The target is the bacterial [ribosomal protein bS18]-alanine N-acetyltransferase.

Target sequence: MNDLDIRRLTYADLPQVIAIERRAFPTPWSLAMFVLELSKASGISLAATRDERLVGYLVCSRYDTVWHVMNVAVDDRLRRQGIASALLERLFELADRPSTQYTLEVRTSNDAAIRLYEGFGFRAAGRRRAYYHDNSEDALIMWRTAPERATA

Starting nanobody, numbered sequentially along the chain: QVQLQESGGGLVQPGGSLRLSCAASGFTFSDYIMYWVRQAPEKGLEWVSTIAAGGDPTYYKESVKGRFTVSRDNAKNTLYLQMNSLKPEDAAQYYCATGATPFYPGSLDYRGQGTQVTVSS

All structures and binding effects described here come from computed models of the complex, not from measurement.

The first variant, P57F/T101F, replaces Pro57 in CDR2, which lies against target Arg123, and Thr101 in CDR3, which meets target Thr103. In our computational screen, the pair is predicted to strengthen binding, and this variant becomes the working design. Both rings keep the old contacts, while Phe57 adds target Ala125 and Phe101 adds target Val66. They probably bury more nonpolar surface, though neither edit can be credited alone.

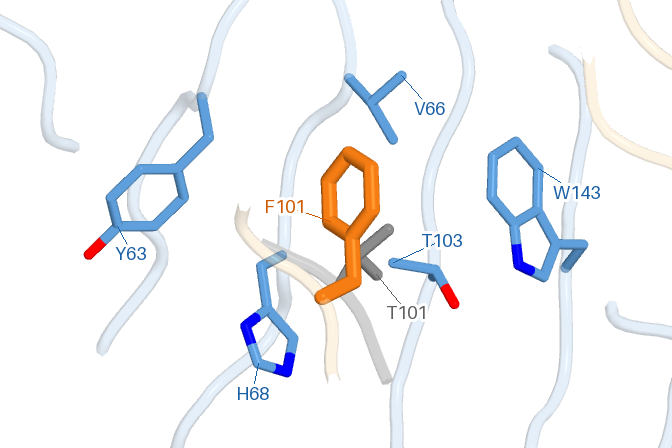
T101F is shown with the old side chain in gray, the new one in orange, and target Tyr63, Val66, His68, Thr103 and Trp143 in blue. The close-ups each come from a single predicted structure, whose polar contacts are dashed; only those that persist from model to model count as bonds in the text.

I33M alters a CDR1 isoleucine nestled against target Ala125, Ile141 and Trp143. With this edit, the binder is expected to bind less tightly. Methionine reaches the same partners, so lost contacts are not the explanation; the stiffer, branched isoleucine may fit this hydrophobic patch better.

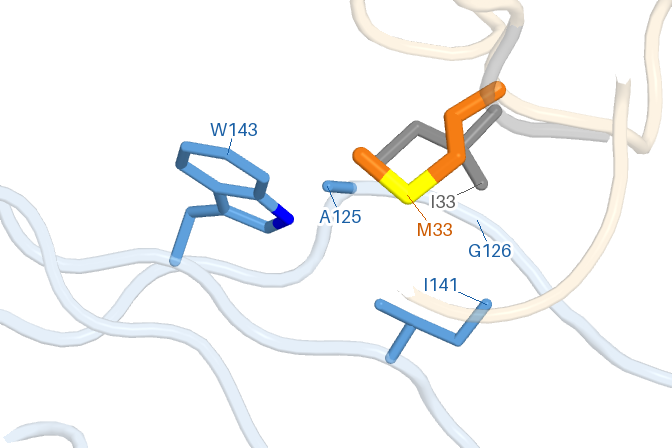
I33M is shown beside target Ala125, Gly126, Ile141 and Trp143.

L108F changes a CDR3 leucine that has no lasting contact with the target. Bearing this substitution, the binder is predicted to bind with about the same strength, and Leu108 stays. The phenylalanine likewise finds no stable partner, which probably explains the indifference.

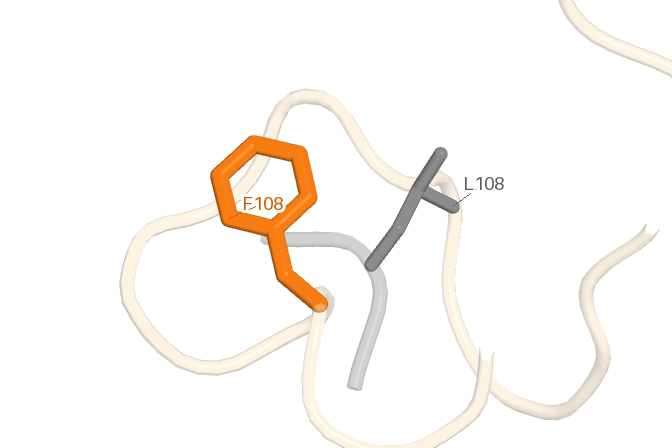
L108F is shown with no target residue near enough to draw.

T50F puts a ring in place of CDR2 Thr50, which rests on target Trp143. The edit is predicted to weaken binding. Phe50 still meets the tryptophan, while binder Trp47 gains a hydrogen bond to target Asp64 and binder Lys65 loses one to target Ser99. The extra bulk may force its surroundings to adjust.

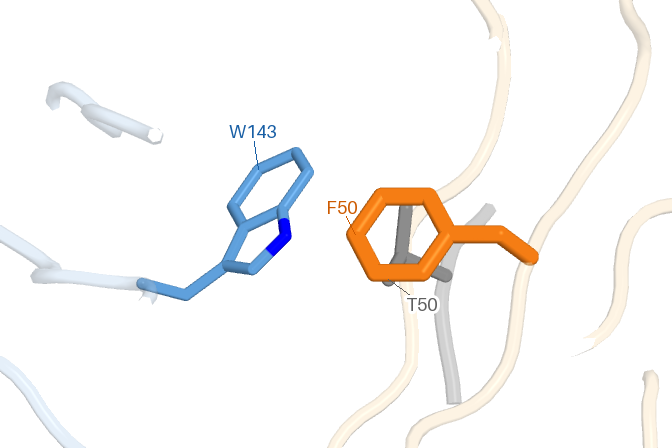
T50F is shown beside target Trp143.

I33L/G99K replaces both Ile33, on the target's hydrophobic patch, and CDR3 Gly99, which grazes target Arg128 and Ile141. With these edits, the binder is expected to bind far less tightly. Leu33 keeps only target Ala125, Lys99 merely brushes target Glu105 and Arg128, and the salt bridge from binder Asp109 to target Arg128 disappears. Poorer packing and a positive charge beside an arginine are both plausible causes, which this variant cannot separate.

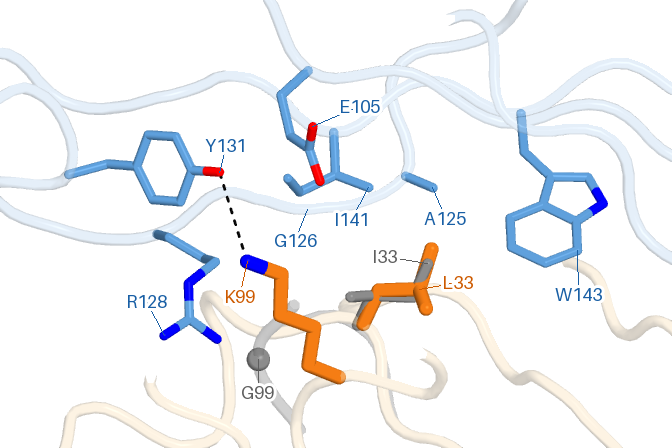
I33L/G99K is shown among target Glu105, Ala125, Arg128, Ile141 and Trp143.

T50A shortens the threonine that lies against target Trp143. Bearing this substitution, the binder is predicted to bind more strongly, and Ala50 joins the working design. The alanine only skims the tryptophan, but binder Phe101 now reaches it. Taken with T50F, this suggests that a small residue here lets its neighbors settle around the indole ring.

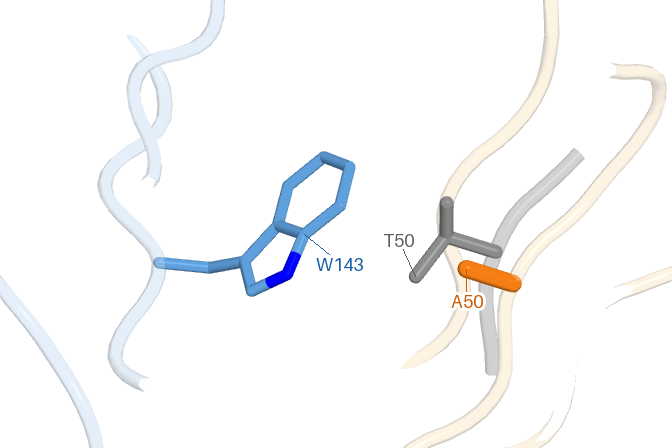
T50A is shown beside target Trp143.

A100I enlarges a CDR3 alanine that touches target Glu105 and Arg128. The screen predicts stronger binding, and the edit is carried forward. Ile100 keeps both partners and extends to target Tyr131 and Ile141, while binder Tyr104 gains target His68 and binder Pro105 gains target Tyr63. The branched side chain probably fills space that alanine leaves empty.

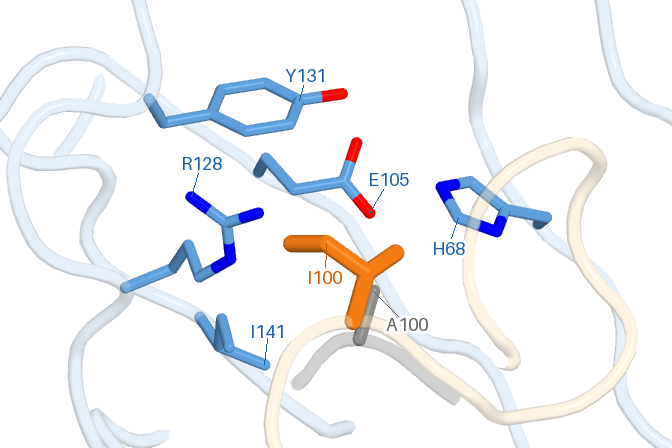
A100I is shown among target His68, Glu105, Arg128, Tyr131 and Ile141.

Y104L replaces the CDR3 tyrosine lying against target Tyr63, His68 and Met70. With leucine there, the binder is expected to bind less tightly. Leu104 retains the first two partners but misses Met70, and binder Pro105 parts from target Tyr63. A broad ring seems to cover this surface better than a shorter aliphatic group.

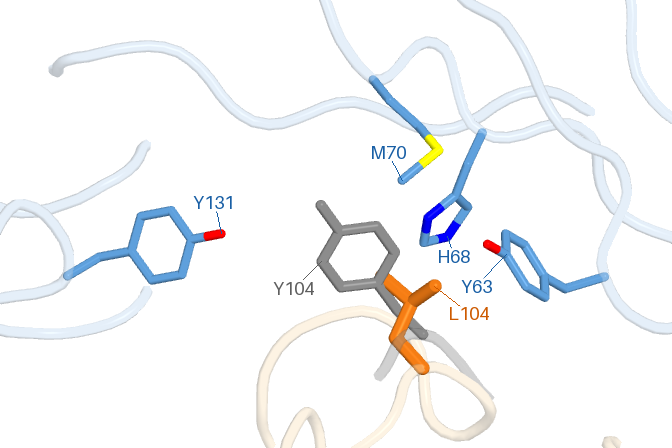
Y104L is shown with target Tyr63, His68, Met70 and Tyr131.

Y104T exchanges the same tyrosine, with the same partners, for a small polar residue. Bearing this substitution, the binder is predicted to bind much less strongly, so Tyr104 stays. Thr104 makes no persistent contact, and binder Pro105 again loses target Tyr63. The trend from tyrosine through leucine to threonine suggests that reach and nonpolar area matter here.

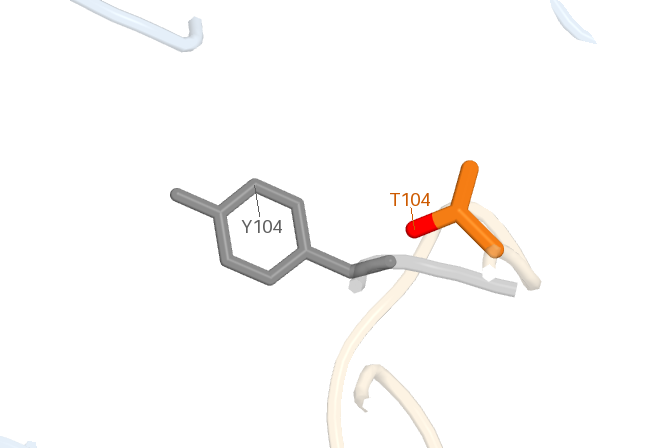
Y104T is shown with the old binder laid onto the new pose and no target residue near enough to draw.

D31N removes the charge from CDR1 Asp31, which leans on target Arg127 and shares a main-chain hydrogen bond with it. The edit is predicted to weaken binding greatly. Asn31 keeps the hydrogen bond but not the packing, and farther away binder Glu46 comes close to the similarly charged target Asp64. Aspartate's attraction to target Arg127 and nearby Arg129 may be what the neutral amide cannot supply.

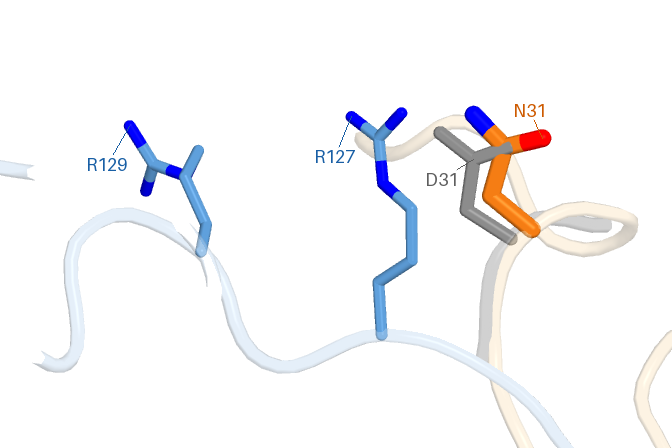
D31N is shown beside target Arg127 and Arg129.

A53G strips the methyl group from CDR2 Ala53, whose backbone hydrogen-bonds to that of target Ala125. With glycine, the binder is expected to bind less tightly. That bond survives, although the one between binder Lys65 and target Ser99 is lost. The local contacts offer no explanation, but glycine may make the loop too flexible.

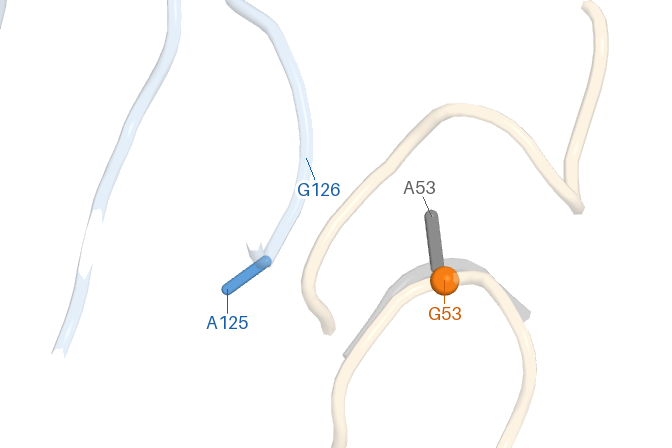
A53G is shown beside target Ala125 and Gly126.

Y59W enlarges the CDR2 tyrosine that sits against target Gln101 and Trp143. Bearing this substitution, the binder is modelled as binding less strongly. Trp59 keeps those partners and adds target Ala125 and a hydrogen bond to target Thr145. However, binder Phe101 loses target Trp143, and binder Tyr104 loses target His68, so the local gains may come at the expense of packing elsewhere.

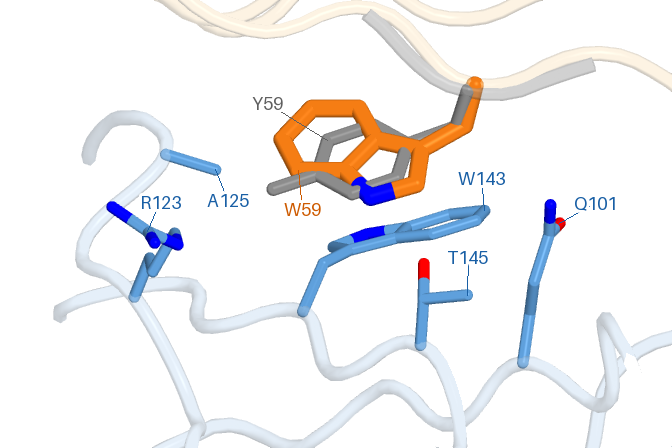
Y59W is shown among target Gln101, Arg123, Ala125, Trp143 and Thr145.

F103L replaces a CDR3 phenylalanine that, in the working design, only brushes target Tyr63 and Asp64. In the screen, the edit is predicted to strengthen binding, and it is kept. Leu103 settles against both residues, perhaps because a smaller, nonplanar side chain fits more easily where the target's strand turns into a loop.

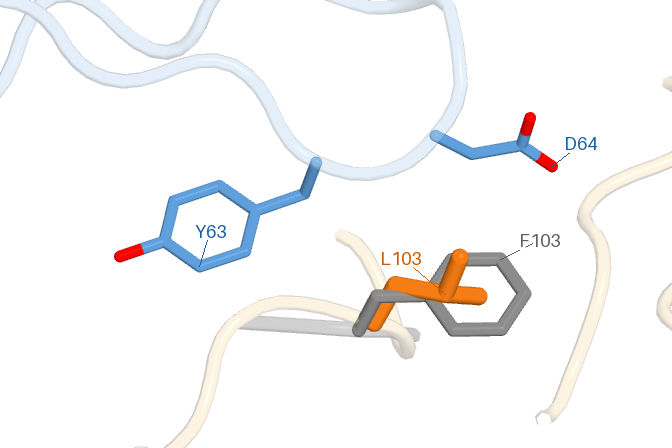
F103L is shown beside target Tyr63 and Asp64.

I33P/L103H changes that new leucine, on target Tyr63 and Asp64, together with Ile33, on target Ala125, Ile141 and Trp143. With both edits, the binder is expected to bind far less tightly. The model cannot place it reliably, so no new contacts can be read. Proline may distort CDR1 and histidine may pack poorly, but their shares are unknown.

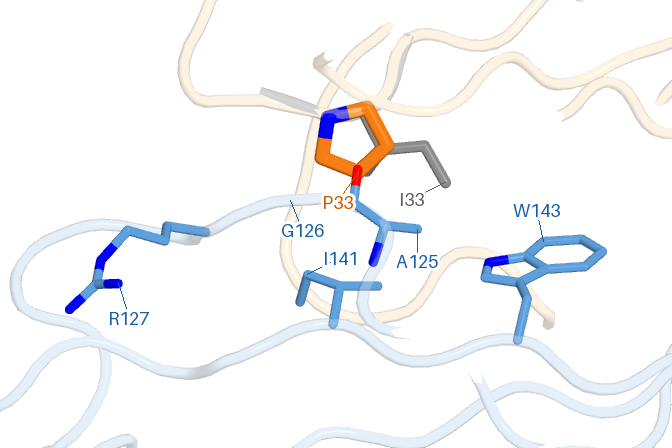
I33P is shown with the variant laid onto the earlier design's pose, near target Ala125, Gly126, Arg127, Ile141 and Trp143.

Y35M replaces a CDR1 tyrosine that contacts target Trp143. Bearing this substitution, the binder is predicted to bind much less strongly. Met35 has no stable partner, and the whole binder shifts: its Ala52 and Phe57 move onto target Trp143, while its Trp47 loses hydrogen bonds to target Asp64 and Thr65. The tyrosine ring probably helps set the binding orientation.

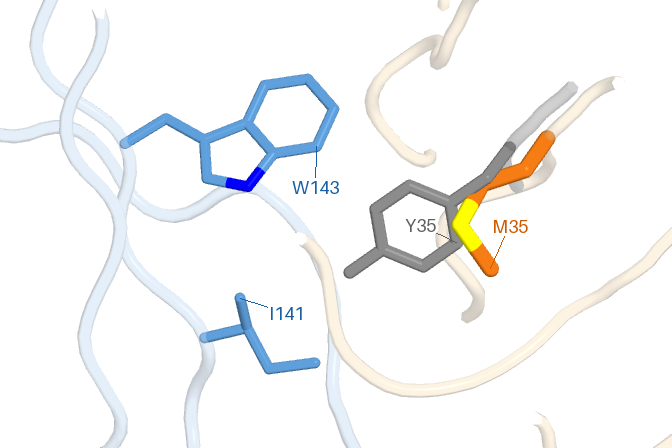
Y35M is shown beside target Ile141 and Trp143.

Y59F removes the hydroxyl from Tyr59, the neighbor of target Gln101 and Trp143. The edit is predicted to leave binding essentially unchanged, and the working design keeps tyrosine. Phe59 makes the same contacts, suggesting, alongside Y59W, that ring size matters more than the hydroxyl.

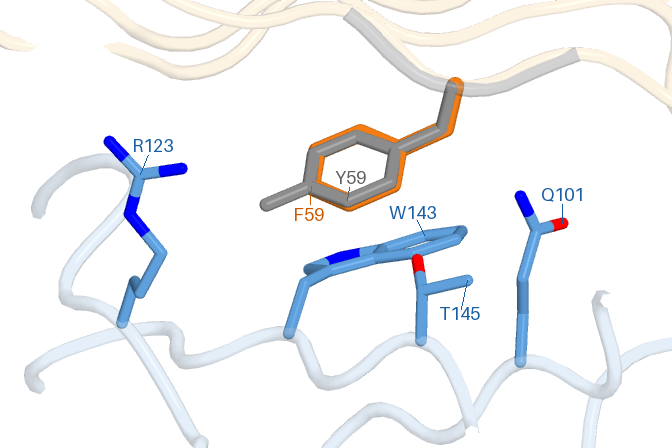
Y59F is shown with target Gln101, Arg123, Trp143 and Thr145.

The best design overall carries T50A/P57F/A100I/T101F/F103L. It is predicted to bind far more strongly than the starting nanobody, through a confidently modelled interface.

Final sequence: QVQLQESGGGLVQPGGSLRLSCAASGFTFSDYIMYWVRQAPEKGLEWVSAIAAGGDFTYYKESVKGRFTVSRDNAKNTLYLQMNSLKPEDAAQYYCATGIFPLYPGSLDYRGQGTQVTVSS

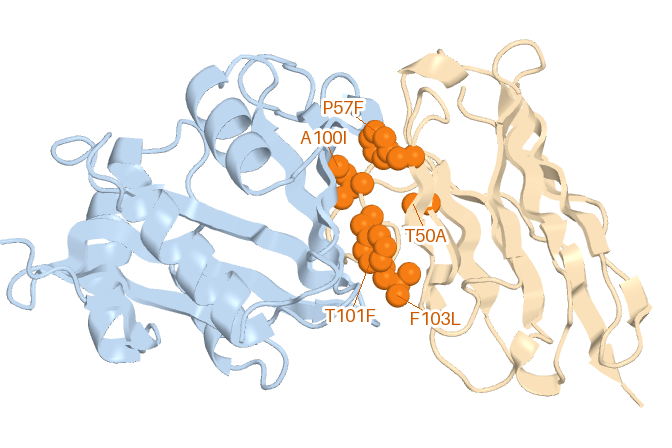
The final complex is shown with the target in pale blue, the binder in pale orange, and side chains that differ from the start as orange spheres.

The predictions favor a binder that surrounds target Trp143 with closely fitted, largely nonpolar side chains: branched Ile33, aromatic Tyr35 and Trp47, a small residue at 50, and tyrosine or phenylalanine at 59. Phenylalanines at binder positions 57 and 101 are favored as a pair. In CDR3, the preference is for isoleucine at 100 against target Glu105, Arg128 and Tyr131, leucine at 103 beside target Tyr63 and Asp64, and tyrosine at 104 across target Tyr63, His68 and Met70. Binder Asp31 and Ala53 supply backbone hydrogen bonds to target Arg127 and Ala125, and their side chains appear to matter too.

The models disfavor extra bulk at binder positions 50 and 59, smaller residues at 104, loss of the charge at 31 or the ring at 35, and glycine at 53. Every variant replacing Ile33 also fares worse, although only methionine is tested alone. Throughout, predicted binding seems to depend more on how a side chain fits with its neighbors than on how much of the target it touches.